Q: The target is a DUF4325 domain-containing protein: MIDTVKIRVADSVGSGFCVASGDGQRIHEAIVGAFHINKKVKLSFSEVTDLTAAFLNAAIGQLYGKFSENFIREYLSVEDLSKEDLILFKKVVDRAKGYFKNPEPYRLAVQDVIGENDE

The starting nanobody, numbered sequentially like the target, is: QVQLVESGGGLVQAGGSLRLSCAVSGRTDGIFFMGWFRQAPGKEREFVAGIDLIFDKTYVADSAKGRFTISRDNAKNSVYLQMDSLKPEDTALYYCAALNTVNVDPEEILNANAYWGQGTQVTVSS

Predicted starting complex, target first:
């Protein structure tokens, strides 16, 4: 039996405002750390009041660039998301799956630059 | 709001195969789990197989493990049940269900506000 680590997202962020990609990156690294020592992760969104695609792309979307869909399917689960947040979560996951199945290295480099805005 | 249409049922001899399809239409943005249930005459409706629509994690009842495979096609909003090595005890009316939750507890699904299809008959002869 593989051990499961529960991560309360609001506790890790320090608030219910899960909006910044930097906070998402911290969640991402906790997930990756658990995966590397062969632990499953259950993310709880209890007490999360605001959730953004920027946060979720950093926390979850990036996983699809490091781990197979099959691995993530088996090792990651989520709970305590509202219906609206589940819709957002699903959109982020679907986009990440498509992006990393057929990545365009040129577009990845452009997205890094475009994050600087106004151009 | 959500409509489910099953197809692919029929009569088959034991050891044979069938592929059931469930086409989903309407407001599907709030659907996070789809599954197949069956009901034989005089028995309660029971879970057969399901798939969550976020991670594509599949669930198969013990009675069907190794024989039935659930899958989906995101582009067509369809869920499929491939049934191999069919037995006479698989004879039942098969229903597609769609849920607005990721909880897969069979008791909650049967008692929840799930969307159900009309069912497609599968008959397996000896």
């Amino acid at each position: 039996m593989i051990d499961t680590v529960k991560i309360r997202v609001a506790d890790s962020v320090g608030s219910g405002f899960c909006v910044a990609s930097g906070d998402g990156q911290r969640i991402h690294e906790a997930i990756v750390g658990a995966f590397h020592i062969n632990k499953k992760v259950k993310l709880s969104f209890s007490e999360v009041t605001d959730l953004t695609a920027a946060f979720l792309n950093a926390a979850i979307g990036q996983l699809y660039g490091k781990f197979s869909e099959n691995f993530i399917r088996e090792y990651l689960s989520v709970e305590d998301l509202s219906k609206e947040d589940l819709i957002l979560f699903k959109k982020v996951v679907d986009r990440a799956k498509g992006y990393f199945k057929n990545p365009e290295p040129y577009r990845l480099a452009v997205q890094d630059v475009i994050g600087e805005n106004d151009e | 709001q959500v409509q489910l249409v099953e197809s692919g049922g029929g009569l088959v001899q034991a050891g044979g195969s069938l592929r059931l399809s469930c086409a989903v239409s309407g407001r599907t943005d709030g659907i996070f789990f789809m599954g197949w249930f069956r009901q034989a005459p005089g028995k309660e409706r029971e879970f057969v197989a399901g798939i969550d629509l976020i991670f594509d994690k599949t669930y198969v009842a013990d009675s069907a493990k190794g024989r039935f495979t659930i899958s989906r096609d995101n582009a067509k909003n369809s869920v499929y049940l491939q049934m191999d090595s069919l037995k006479p005890e698989d004879t039942a009316l098969y229903y597609c269900a769609a849920l607005n939750t990721v909880n897969v507890d069979p008791e909650e699904i049967l008692n929840a506000n799930a969307y159900w299809g009309q069912g497609t008959q599968v008959t397996v002869s000896s």

A: All structures and binding effects here are computed predictions that still need testing by experiment.

Q: What happens when the binder's aspartate 29 goes to asparagine, phenylalanine 32 to histidine and phenylalanine 55 to tyrosine?

A: Asp29 grazes target Ile87, and Phe32 rests on target Leu86, Ile87 and Lys90. Phe55 nestles among target Ile72, Arg73, Leu76, Val78 and Phe89, with a backbone hydrogen bond to Arg73. The mutant scores far below the parent, meaning the best design so far. It has no reliable pose, perhaps because more polar rings suit these greasy patches poorly.

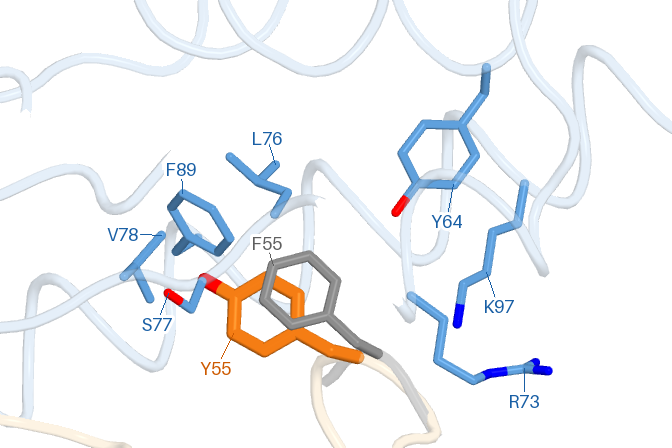
Phenylalanine 55 to tyrosine is overlaid on the parent's pose, old side chain gray and new orange, with target residues including Tyr64 and Phe89 in blue. Here and below, any dashes link polar atoms that lie close in one sampled model; the discussion ignores those that don't recur across predictions.

Q: What about aspartate 29 to tryptophan, phenylalanine 32 to valine and phenylalanine 55 to glutamate?

A: These positions again meet the patches around target Ile87 and Phe89. The set is predicted to be severely damaging, leaving no dependable placement. Valine probably covers less surface, while glutamate would bring charge among nonpolar groups.

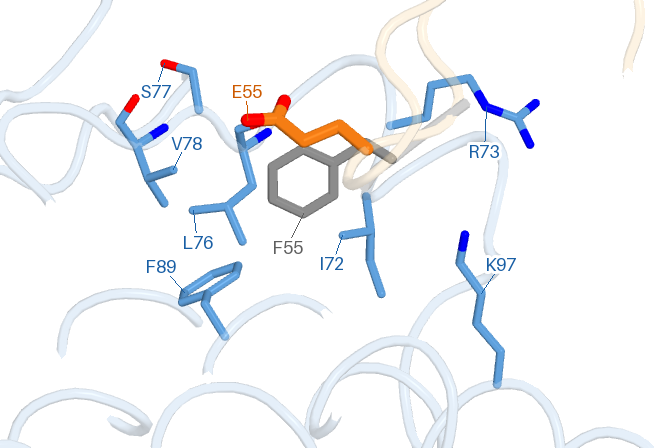
Phenylalanine 55 to glutamate is overlaid near target Ile72, Leu76 and Phe89.

Q: And phenylalanine 55 to leucine, aspartate 56 to leucine and lysine 57 to serine?

A: All three contact target Arg73, and Asp56 also forms a salt bridge with target Lys97. This mutant scores far below the parent and cannot be placed reliably. Losing the ring, the salt bridge or lysine's packing could each contribute.

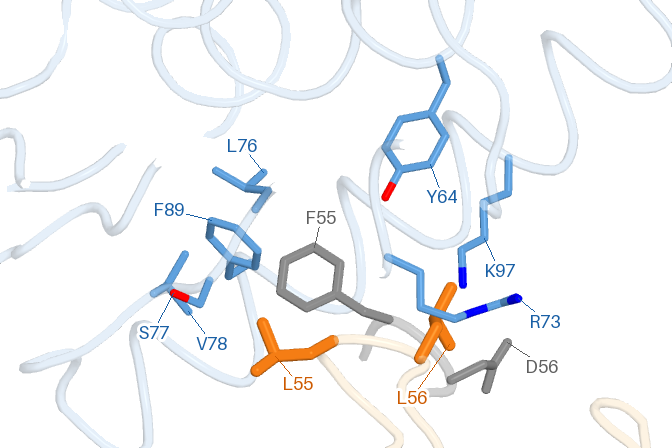
Leucines replacing Phe55 and Asp56 are overlaid near target Arg73, Phe89 and Lys97.

Q: Suppose phenylalanine 55 goes to tyrosine, aspartate 56 to arginine and lysine 57 to aspartate?

A: This is the same stretch along target Arg73. Heavy damage is predicted, with no clear pose. Arginine may repel target Lys97 where aspartate attracts it, though that effect is not isolated.

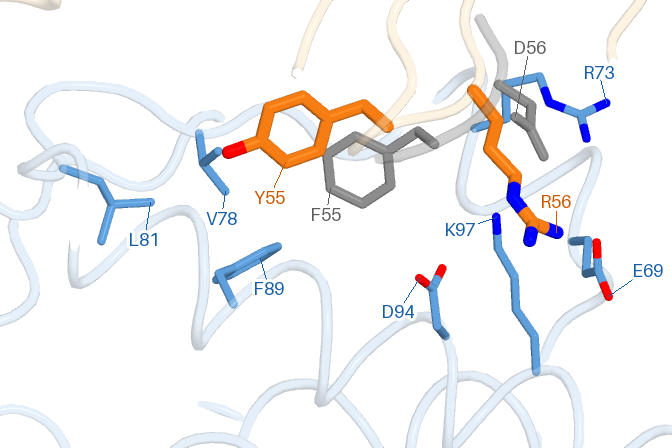
Phenylalanine 55 to tyrosine and aspartate 56 to arginine are overlaid near target Arg73 and Lys97.

Q: How about phenylalanine 32 to proline, leucine 53 to glutamate and phenylalanine 55 to threonine?

A: Both rings lie on hydrophobic target patches, while Leu53 brushes target Lys90. The result scores far below the parent. Its placement is uncertain, plausibly because two small residues cannot replace so much aromatic surface.

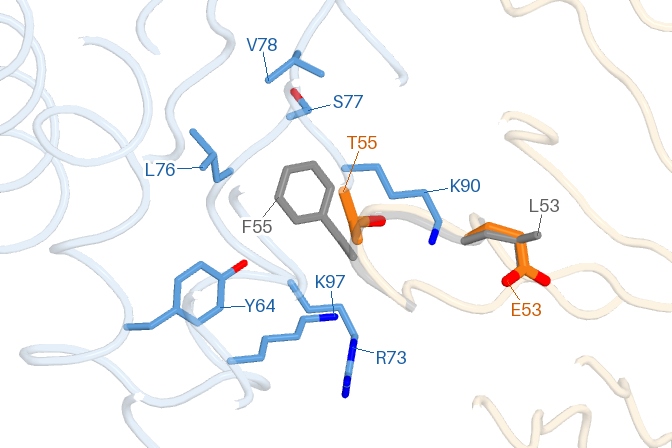
Phenylalanine 55 to threonine and leucine 53 to glutamate are overlaid near target Val78 and Lys90.

Q: What of just aspartate 29 to asparagine and phenylalanine 55 to tyrosine?

A: Asp29 skims target Ile87, whereas Phe55 fills the pocket beside target Phe89. Even with binder Phe32 intact, the pair is predicted to be very damaging, and no trustworthy pose emerges. Tyrosine is the likelier cause, since burying a hydroxyl without a partner is costly.

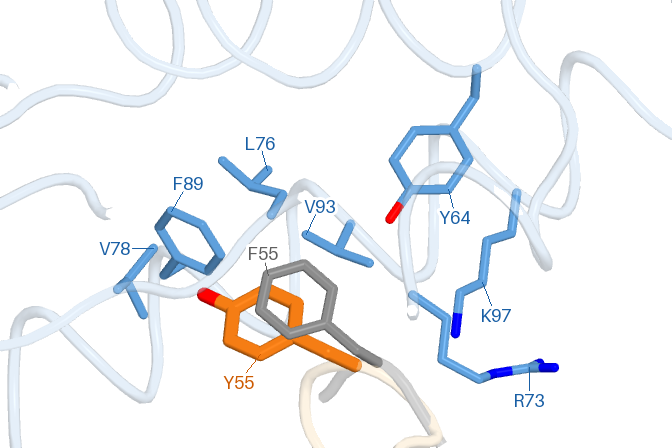
Phenylalanine 55 to tyrosine is overlaid near target Tyr64, Phe89 and Val93.

Q: And phenylalanine 55 to asparagine with valine 102 to threonine?

A: Phe55 occupies that pocket, and Val102 just reaches target Leu86. This scores far below the parent, without a credible pose. Small, polar asparagine probably fills the pocket poorly.

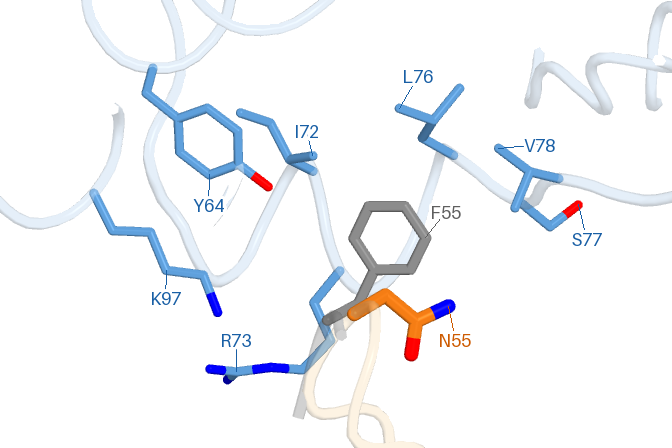
Phenylalanine 55 to asparagine is overlaid near target Ile72, Leu76 and Val78.

Q: What comes of leucine 53 to isoleucine, isoleucine 54 to proline and lysine 57 to arginine?

A: Leu53 grazes target Lys90, and Lys57 leans on target Arg73. Ile54 sits against target Phe89 and Lys90, with a backbone hydrogen bond to Lys97. The combination is predicted to be highly damaging. The pose is unresolved, but proline may distort the loop carrying binder Phe55.

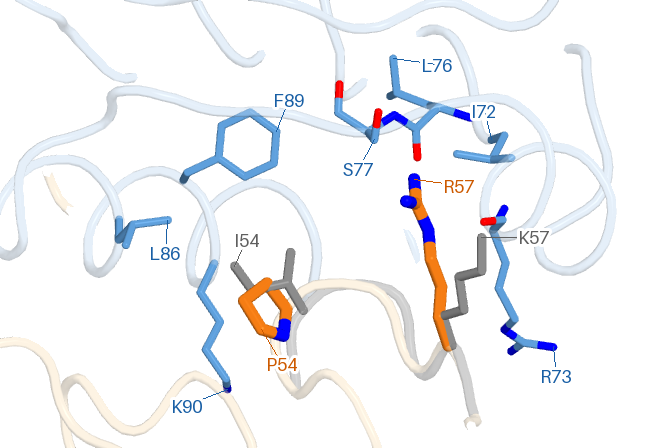
Isoleucine 54 to proline and lysine 57 to arginine are overlaid near target Arg73, Phe89 and Lys90.

Q: How about glycine 30 to phenylalanine and asparagine 100 to glutamine?

A: Gly30 has no lasting contact, and Asn100 only brushes target Lys83. This mutant scores above the parent and replaces it. Phe30 lies against target Lys83 and Ile87, while Gln100 both packs against and hydrogen bonds to that lysine. The larger side chains seem to extend the interface, though their contributions cannot be separated.

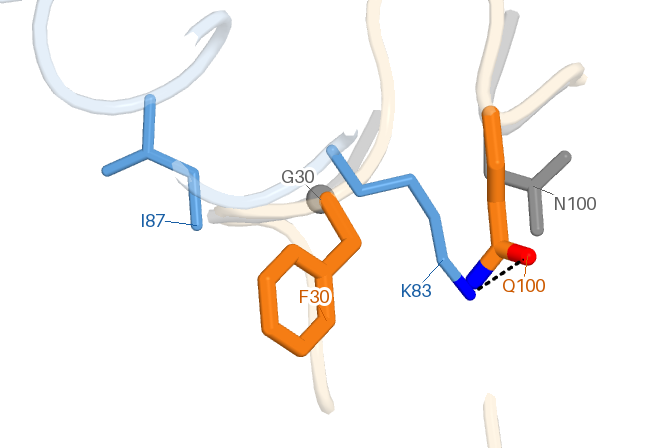
Glycine 30 to phenylalanine and asparagine 100 to glutamine appear with target Lys83 and Ile87.

Q: And phenylalanine 33 to glutamate with glutamate 108 to arginine?

A: Neither residue touches the target consistently. The mutant scores far below the new parent and has no reliable placement, which the contacts do not explain.

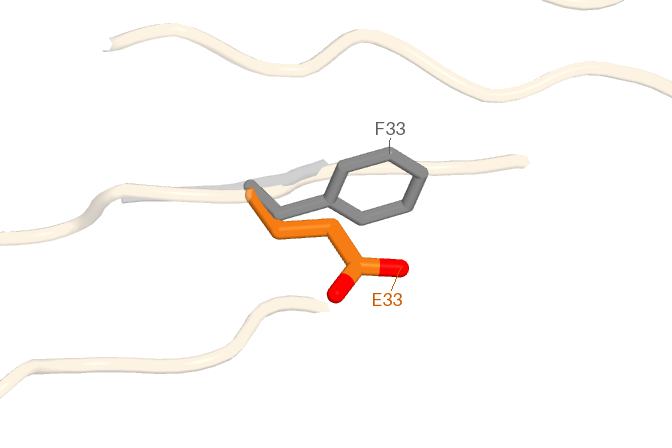
Phenylalanine 33 to glutamate is overlaid on the parent's pose, with no target residue near enough to draw.

Q: What about phenylalanine 32 to tyrosine and leucine 53 to valine?

A: Phe32 covers target Leu86, Ile87 and Lys90, and Leu53 skims the same lysine. Though conservative, the substitutions are predicted to be severely damaging, leaving the pose uncertain. The hydroxyl may fit poorly, or branched valine may reshape its loop.

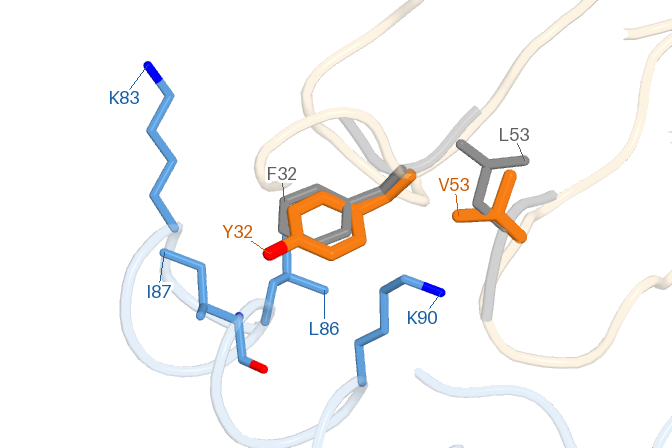
Phenylalanine 32 to tyrosine and leucine 53 to valine appear with target Leu86, Ile87 and Lys90.

Q: Suppose aspartate 29 goes to glutamate, methionine 34 to valine and asparagine 111 to arginine?

A: Asp29 grazes target Ile87, and the others make no persistent contact. The set is predicted to be advantageous and is carried forward. Glu29 still only grazes Ile87, Val34 and Arg111 gain no steady contacts, and binder Gln100 loses its hydrogen bond to target Lys83. The contacts leave this gain unexplained.

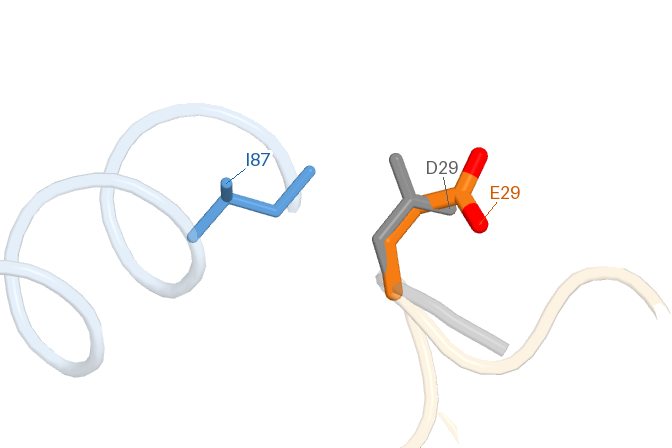
Aspartate 29 to glutamate appears beside target Ile87.

Q: What of phenylalanine 33 to glutamate, leucine 99 to serine and valine 104 to serine?

A: None has a steady target contact. The mutant scores above the parent and takes its place. Of the three, only Ser104 reaches the target, lightly, at Lys42, Ser77, Val78 and Glu79. Binder Phe32 adds packing against target Lys83, and binder Lys57 settles against target Arg73, though near the like charge of target Lys40. A small shift in fit may be responsible. Glu33 is tolerated here, so its earlier result may reflect Arg108 or the different background.

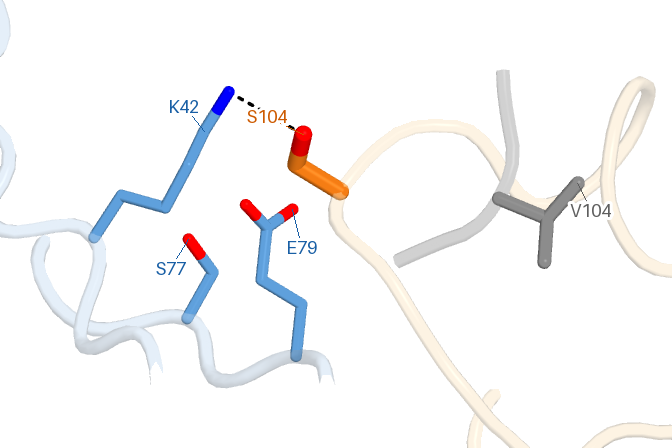
Valine 104 to serine appears near target Lys42, Ser77 and Glu79, with the earlier binder overlaid on the mutant's pose.

Q: And phenylalanine 30 to tryptophan, phenylalanine 55 to histidine and asparagine 103 to aspartate?

A: Phe30 rests on target Lys83 and Ile87, Phe55 fills its pocket, and Asn103 brushes target Val78 and Glu79. This scores far below the parent, with no dependable pose. Histidine may be too polar, tryptophan too bulky, or aspartate repelled by Glu79.

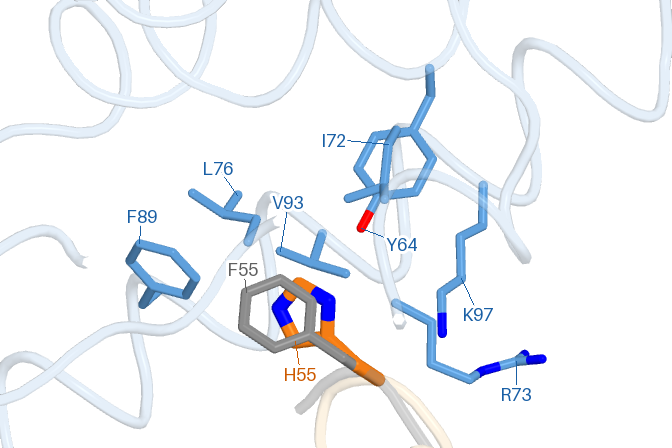
Phenylalanine 55 to histidine is overlaid near target Ile72, Leu76 and Phe89.

Q: How about glutamate 29 to aspartate, phenylalanine 30 to glycine and aspartate 56 to valine?

A: Glu29 skims target Ile87, Phe30 covers target Lys83 and Ile87, and Asp56 pairs with target Lys97. The predicted damage is large. Val56 keeps the backbone hydrogen bond to target Arg73 but loses the salt bridge. Asp29 still skims Ile87, while Gly30 hardly reaches Lys83, which also loses its packing with binder Phe32. Lost packing and lost charge pairing may both matter.

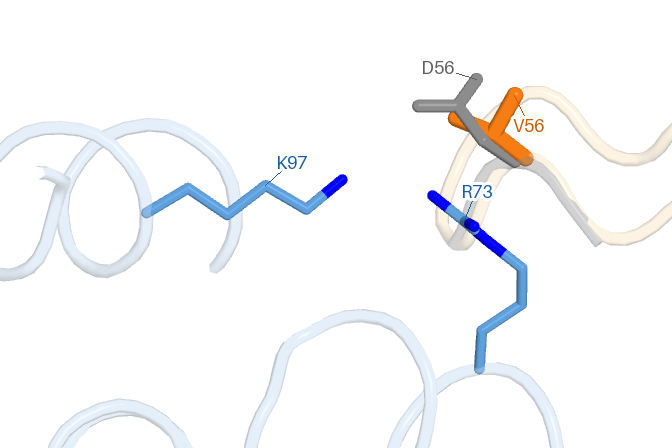
Aspartate 56 to valine appears with target Arg73 and Lys97.

Q: Which design is best overall?

A: The one combining Glu29, Phe30, Glu33, Val34, Ser99, Gln100, Ser104 and Arg111 scores far above the start, with moderate confidence in its predicted interface: QVQLVESGGGLVQAGGSLRLSCAVSGRTEFIFEVGWFRQAPGKEREFVAGIDLIFDKTYVADSAKGRFTISRDNAKNSVYLQMDSLKPEDTALYYCAASQTVNSDPEEILRANAYWGQGTQVTVSS

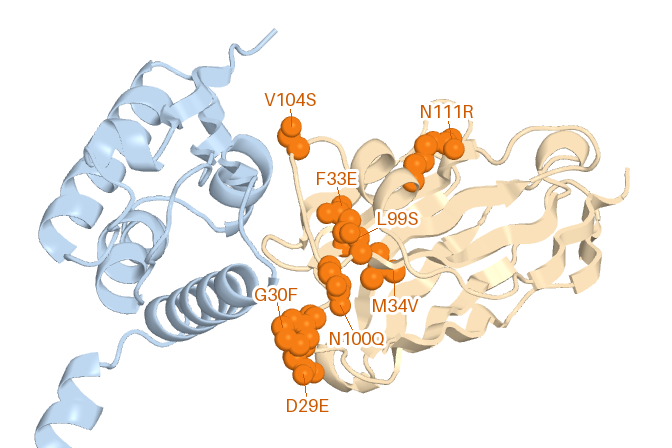
The whole complex shows the target in pale blue and the binder in pale orange, with substituted side chains as orange spheres.

Q: What does this target want from a binder?

A: The predictions favor phenylalanine at binder position 55, among target Ile72, Leu76, Val78 and Phe89, and at 30 and 32, along the target helix bearing Lys83 and Ile87. They also favor keeping hydrophobic Ile54 against target Leu86 and Phe89, and acidic Asp56 opposite target Lys97. Binder Lys57, Gln100 and Val102 add packing against target Arg73, Lys83 and Val78, respectively.

They argue against smaller or more polar residues at 32 and 55, even tyrosine, against proline at 54, and against removing the charge at 56. Every mutant combines substitutions, so each preference for a single position remains an inference.